Engineer: The target is a TF-B3 domain-containing protein from Acereae: METIFSKQLSDTDVNQRLAIPSEKLDQIAPLSLGQEKRIAVIDDNEHPWNFRLSTRNEGNYLKPVISGKEWRQFVKERGLHKGHKITFYRETIENNEVRFRIGIELVEFVLFGAPMRPAA

The starting binder is a nanobody, numbered sequentially along its chain: QVQLQESGGGLVMTGGSLRLSCAVSGRTSSVDAVAWFRQAPGKEREFVSGMNFLLDTTYSADSVKDRFTISRDKTKNTVYLQMNSLKPEDTAVYYCAASDVFRPVPSPRESFYEYWGQGTQVTVSS

Co-folded model of the target and the binder:
Amino acid sequence: METIFSKQLSDTDVNQRLAIPSEKLDQIAPLSLGQEKRIAVIDDNEHPWNFRLSTRNEGNYLKPVISGKEWRQFVKERGLHKGHKITFYRETIENNEVRFRIGIELVEFVLFGAPMRPAA
Amino acid sequence: QVQLQESGGGLVMTGGSLRLSCAVSGRTSSVDAVAWFRQAPGKEREFVSGMNFLLDTTYSADSVKDRFTISRDKTKNTVYLQMNSLKPEDTAVYYCAASDVFRPVPSPRESFYEYWGQGTQVTVSS
């Protein structure tokens, strides 16, 4: 499995749409300005999702985002909040099949040298 | 919705060639992949060949990759399966299937495809 990108989630990522690093878009799908595609993504519980990937025009460059009903459902079902980390992967399996995966991890807080778990 | 109609099936002699067509209609701009599957009598349906529309990437099963070629005509919304050097074991009902979900390489899995045609019979005689 190869990492495409990782990020800590912002409020916008959780409540509206996940911003994708623009330089990583072609590793997912080479979309043109204003284009959108549903992309198949498997989570770390082996649950399949069909996220909406799209581009927005921001001056001279594309702003890729994941959005829509399935993204919001994923966020809700996994209890994702601001500060949680997601990682997007590319996986090549037998028969040259290529799949996208999404993993999550909770951000641990450190207080006086000791790790503490977030509430969710 | 997306609708698929296969054509071009028939009877052909061993060593012969046949071209199948899959006409795609309805919401054609939403289609990201088309694949051919086949089902021989008494066997499970199996993947033959598929095409990704965004990248024009193709993938074919090992048993057919040297003999079968998938292609499309964008102006006619039609996907083709050119079958050469046909063998009796290629005898099957051939189905085209479509997905409106993007993958970098066409999936060989039936569950990936939401839309299916009715099938066309191919019979290869000795």
């Amino acid at each position: 499995m190869e990492t495409i990108f990782s990020k800590q989630l912002s409020d916008t990522d959780v409540n509206q749409r996940l911003a994708i690093p623009s330089e990583k878009l072609d590793q997912i799908a080479p979309l043109s300005l204003g284009q959108e595609k549903r992309i198949a993504v498997i989570d770390d519980n082996e649950h399949p999702w069909n996220f909406r990937l799209s581009t927005r025009n921001e001056g001279n460059y594309l702003k890729p985002v994941i959005s829509g009903k399935e993204w919001r459902q994923f966020v809700k079902e996994r209890g994702l909040h601001k500060g949680h980390k997601i990682t997007f992967y590319r996986e090549t399996i037998e028969n040259n099949e290529v799949r996208f995966r999404i993993g999550i991890e909770l951000v641990e807080f450190v207080l006086f040298g000791a790790p503490m778990r977030p509430a969710a | 919705q997306v609708q698929l109609q296969e054509s071009g099936g028939g009877l052909v002699m061993t060593g012969g060639s046949l071209r199948l067509s899959c006409a795609v209609s309805g919401r054609t701009s939403s289609v990201d992949a088309v694949a051919w599957f086949r089902q021989a009598p008494g066997k499970e349906r199996e993947f033959v060949s598929g095409m990704n529309f965004l990248l024009d990437t193709t993938y074919s099963a090992d048993s057919v990759k040297d003999r079968f070629t998938i292609s499309r005509d964008k102006t006619k919304n039609t996907v083709y399966l050119q079958m050469n050097s046909l063998k009796p074991e290629d005898t099957a009902v051939y189905y085209c299937a479509a997905s409106d979900v993007f993958r970098p390489v066409p999936s060989p899995r039936e569950s990936f495809y939401e839309y299916w045609g009715q099938g066309t019979q191919v019979t290869v005689s000795s």

Analyst: Every structure and effect on binding here comes from computation, not experiment.

Engineer: What does F102R, in the binder's CDR3, do?

Analyst: It is predicted to be very damaging. The parent's phenylalanine rests against target A29, I39 and F100, and its backbone hydrogen-bonds to that of target R38. The mutant has no reliable pose. A charged side chain is probably a poor match for that hydrophobic patch.

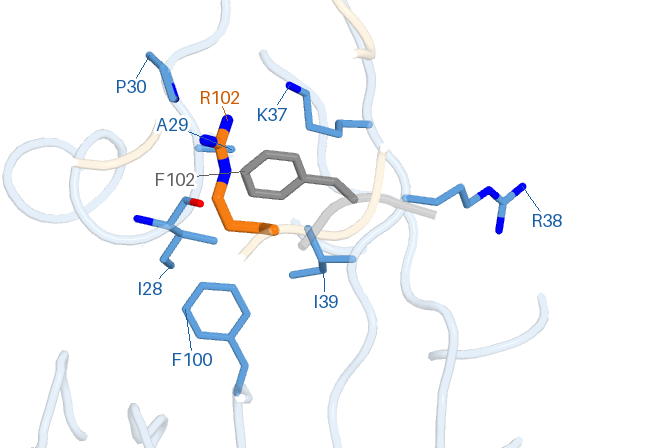
F102R is shown with the old side chain in gray, the new one in orange and target residues, including A29, R38, I39 and F100, in blue. Throughout, dashed lines are the polar contacts of just the one model drawn; the text follows the consensus of the predictions, so the two can differ.

Engineer: And V101T, next door?

Analyst: Predicted affinity is lower. Valine lies against target R38, I39, A40 and N50, whereas the threonine mutant cannot be placed with confidence. The two side chains have nearly the same shape, so the likely cost is putting a hydroxyl where a methyl group was packed.

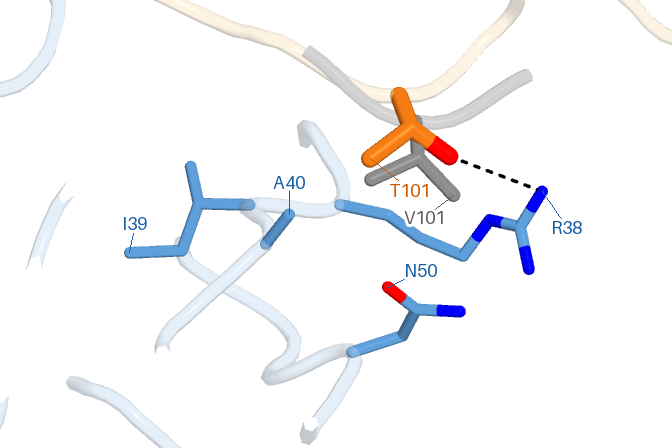
V101T is shown with target R38, I39, A40 and N50.

Engineer: How about V101H?

Analyst: That is a large predicted loss. No dependable arrangement replaces valine's fit along target R38 to A40. Histidine is both bulkier and more polar, and either property could disturb a snug site.

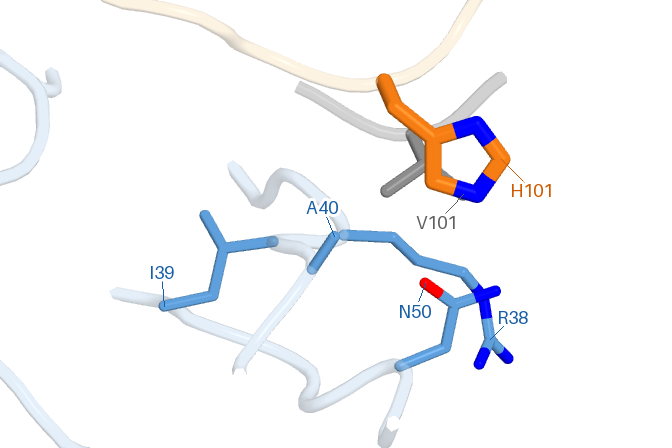
V101H appears beside target R38, I39, A40 and N50.

Engineer: What happens with P104S, further along CDR3?

Analyst: The swap is predicted to be damaging. Proline contacts target V98 and F100, and with serine the binding pose is uncertain. Serine offers less nonpolar surface and frees a backbone that proline restrains, so both packing and loop shape may suffer.

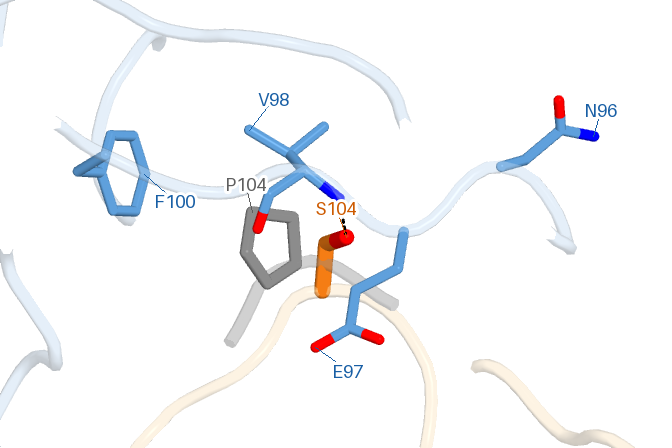
P104S is drawn with target N96, E97, V98 and F100.

Engineer: Over in CDR1, what about D32W?

Analyst: Predicted affinity is much lower. The aspartate sits against target K37 and forms a salt bridge with it. Tryptophan cannot supply that charge and adds considerable bulk, which may explain why the mutant has no convincing pose.

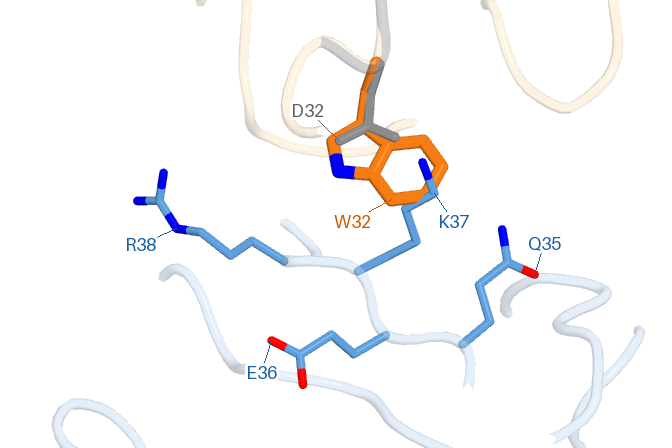
D32W is laid onto the earlier design's pose, with target Q35, E36, K37 and R38.

Engineer: And S29I, in the same loop?

Analyst: It is predicted to be tolerated, with essentially no change. Serine only grazes target K37, and so does isoleucine, so the added hydrophobic surface seems to find little to cover. The parent keeps S29.

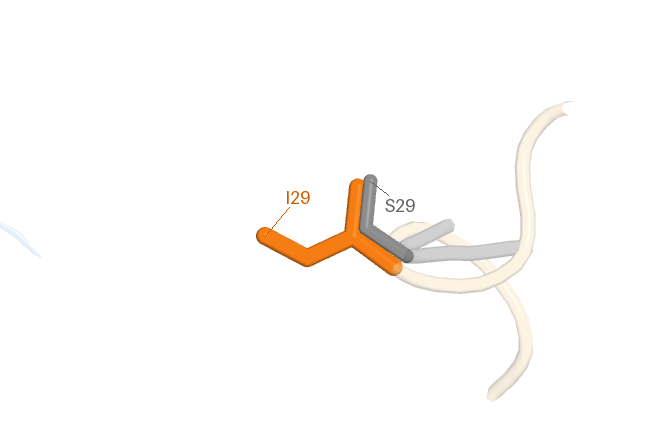
S29I is shown with no target residue close enough to be drawn.

Engineer: What does D32E do?

Analyst: It is predicted to be advantageous, and this mutant becomes the parent. Glutamate keeps the packing and salt bridge with target K37, and binder L54, in CDR2, now touches that lysine too. Unlike tryptophan, it preserves the negative charge, and its extra methylene may let the lysine settle more favorably.

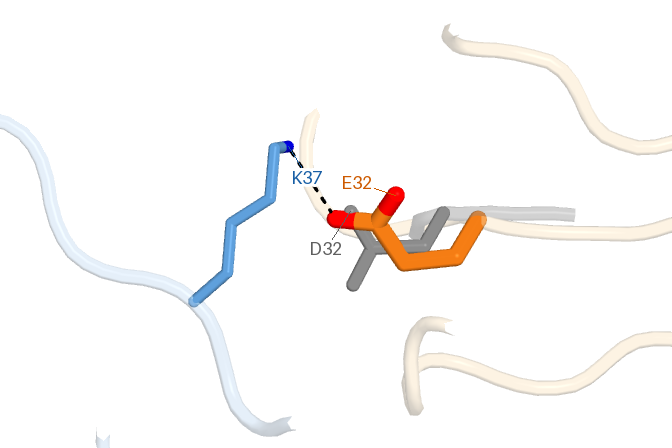
D32E is shown with target K37.

Engineer: Back in CDR3, how does P108L fare?

Analyst: It brings a predicted loss against the new parent. Proline leans on target E97, while the leucine mutant has no well-defined placement. A larger hydrophobic group has little to offer an acidic neighbor, and the loop may depend on proline's stiffness.

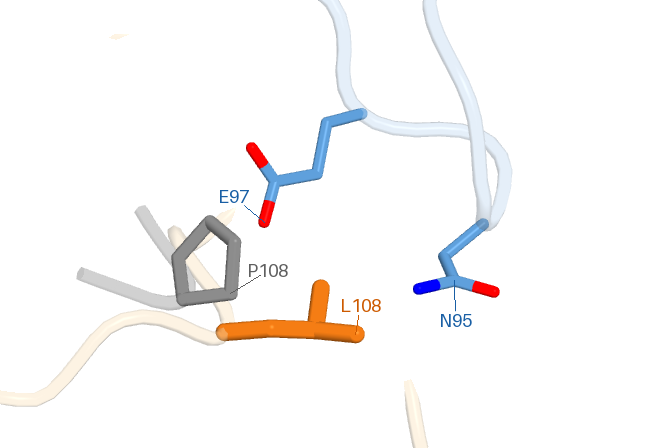
P108L appears with target N95 and E97.

Engineer: What about V105I, also in CDR3?

Analyst: That is predicted to be severely damaging. Valine contacts target V98, yet one added carbon leaves the complex without a trustworthy pose. Isoleucine branches next to the backbone and may have few ways to accommodate its extra length, but the contacts do not explain so large an effect.

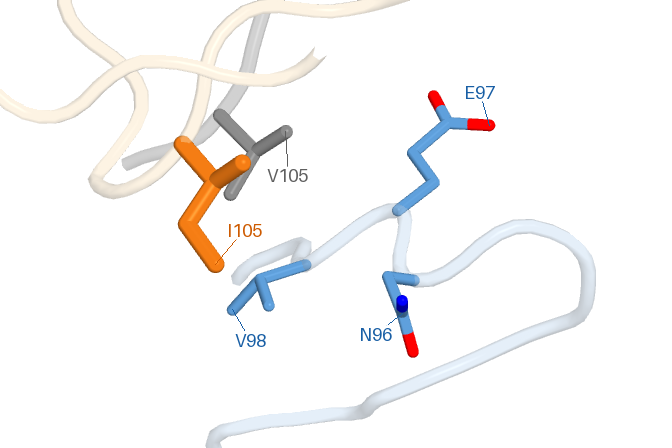
V105I is drawn beside target N96, E97 and V98.

Engineer: And V101L?

Analyst: Predicted affinity is lower. Valine's packing on target R38, I39, A40 and N50 again gives way to an uncertain pose. Leucine is nonpolar, so hydrophobicity alone seems insufficient. Taken with threonine and histidine, it suggests that this site needs a compact shape as well.

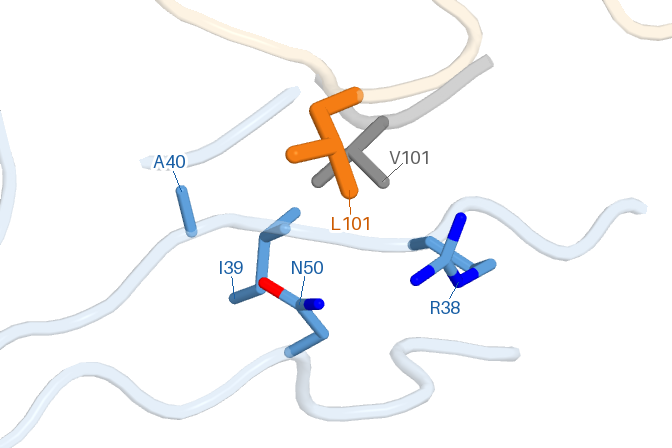
V101L is shown among target R38, I39, A40 and N50.

Engineer: What comes of D100E, one residue earlier in the binder?

Analyst: A predicted loss. Aspartate forms a salt bridge with target R38, and although glutamate keeps the charge, the mutant cannot be positioned reliably. The same lengthening that helps at binder position 32 may spoil the spacing here.

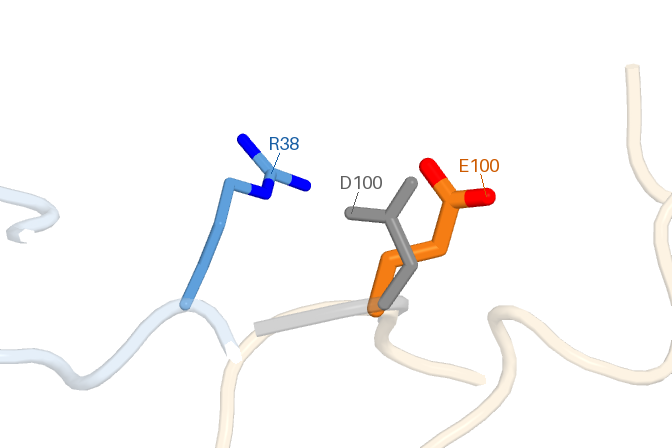
D100E appears with target R38.

Engineer: How does V105F compare with the parent?

Analyst: Predicted affinity is much higher, and the swap is carried forward alongside D32E. Where valine meets only target V98, phenylalanine spreads over N96, E97 and V98. Elsewhere, binder L54 gains contact with target A29, binder Y59 loses its packing on target N95, and binder R103 loses a salt bridge to target E97. Since isoleucine fares so poorly, the benefit probably comes from the flat ring's shape and reach, not simply from added bulk.

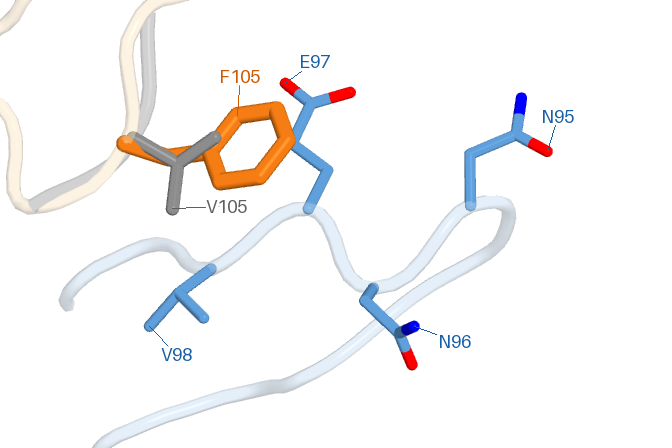
V105F is shown with target N95, N96, E97 and V98.

Engineer: What does P108R do?

Analyst: It is predicted to be damaging. In this parent, proline only brushes target E97. Arginine might be expected to pair with that glutamate, but it lies against target N95, and the salt bridge from binder R109 to E97 disappears. Together with P108L, this suggests that proline holds the loop in a useful shape.

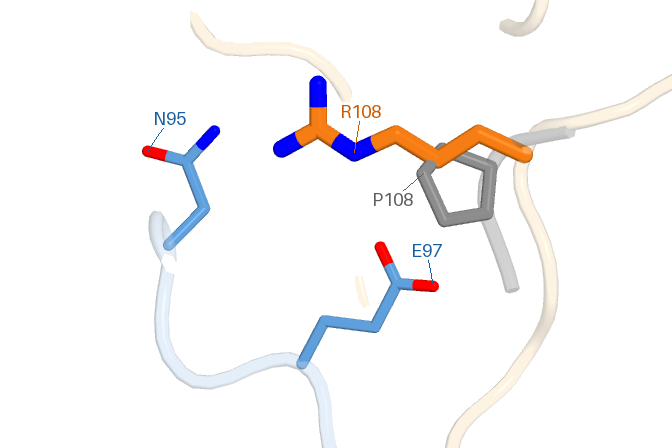
P108R is drawn with target N95 and E97.

Engineer: And D100T?

Analyst: The predicted loss is large. Threonine makes a hydrogen bond to target R38 in place of aspartate's salt bridge. Binder E114 picks up a salt bridge with that arginine, apparently without making up the difference. With D100E also unfavorable, both charge and length seem to matter.

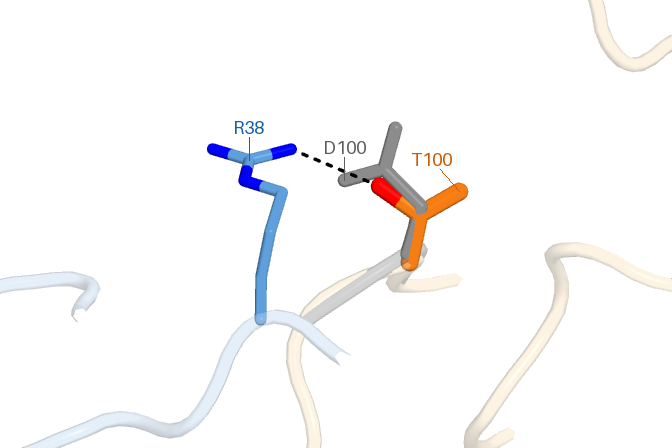
D100T is shown beside target R38.

Engineer: What about F112D, later in CDR3?

Analyst: That gives a predicted gain, so it joins D32E and V105F in the parent. Neither phenylalanine nor aspartate makes a steady contact with the target, so the contacts do not explain the result. An indirect effect on loop conformation or overall charge is possible.

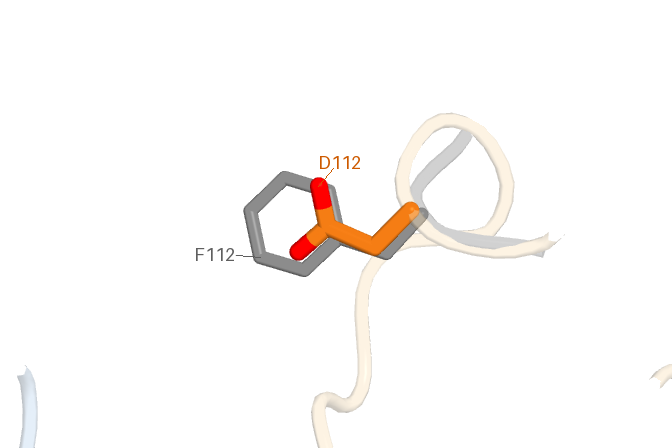
F112D appears with no target residue near enough to be drawn.

Engineer: How does F102I fare?

Analyst: Its predicted affinity is lower. Isoleucine keeps the parent's backbone hydrogen bonds to target R38 and A40 and still meets A29 and I39, but it loses target F100 while gaining K37. That lysine also acquires a backbone hydrogen bond with binder S29 and loses contact with binder L54. Isoleucine may be too short to replace the packing between aromatic rings.

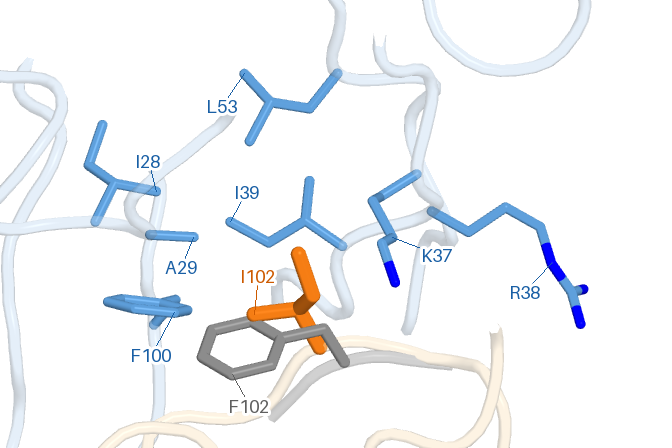
F102I is shown with target residues including A29, K37, I39 and F100.

Engineer: And F102Y?

Analyst: The swap is predicted to be tolerated, about level with the parent, which keeps F102. Tyrosine retains the backbone hydrogen bonds and the contacts with target A29, I39 and F100, and it also touches K37 without evident benefit. Set against arginine and isoleucine, this points to the aromatic ring as the important feature.

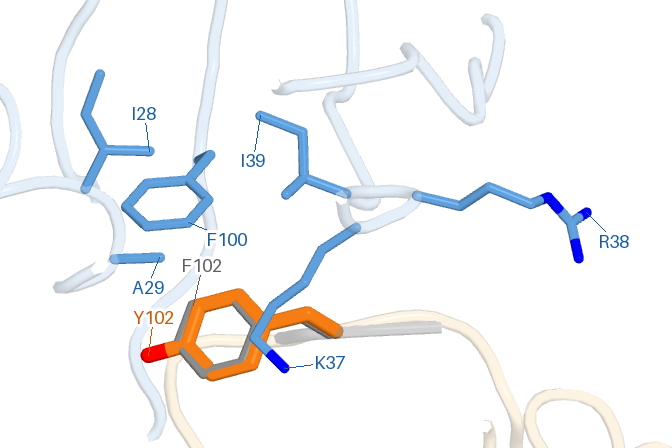
F102Y is drawn with target residues including A29, K37, I39 and F100.

Engineer: Which design is best overall?

Analyst: The one carrying D32E, V105F and F112D. Its predicted affinity is far higher than that of the starting nanobody, and its interface is modelled with confidence. Its sequence is: QVQLQESGGGLVMTGGSLRLSCAVSGRTSSVEAVAWFRQAPGKEREFVSGMNFLLDTTYSADSVKDRFTISRDKTKNTVYLQMNSLKPEDTAVYYCAASDVFRPFPSPRESDYEYWGQGTQVTVSS

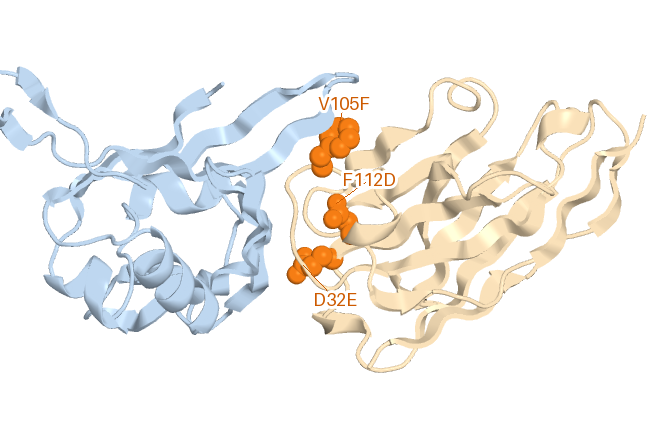
The whole final complex is shown with the target in pale blue, the binder in pale orange and the side chains that differ from the start as orange spheres.

Engineer: So what does this target want from a binder?

Analyst: The predictions favor a CDR3 that pairs its backbone with target R38 and A40 and covers the nearby nonpolar surface. In the binder, that means a compact valine at 101, phenylalanine or tyrosine at 102 to reach target F100, proline at 104, and phenylalanine at 105 to span target N96 to V98.

Around that core, they favor acids of suitable length facing the target's basic residues: glutamate at binder 32 for K37, and aspartate at binder 100 for R38. Proline is preferred at binder 108, perhaps to hold its neighbor R109 against target E97. Aspartate is favored over phenylalanine at binder 112, though no direct contact accounts for it.

The predictions argue against removing either lysine- or arginine-facing acid, replacing those prolines, giving up the ring at 102, or making 101 larger or more polar. They also caution against assuming that a conservative swap is safe, since V105I, V101L and D100E are all predicted to be damaging.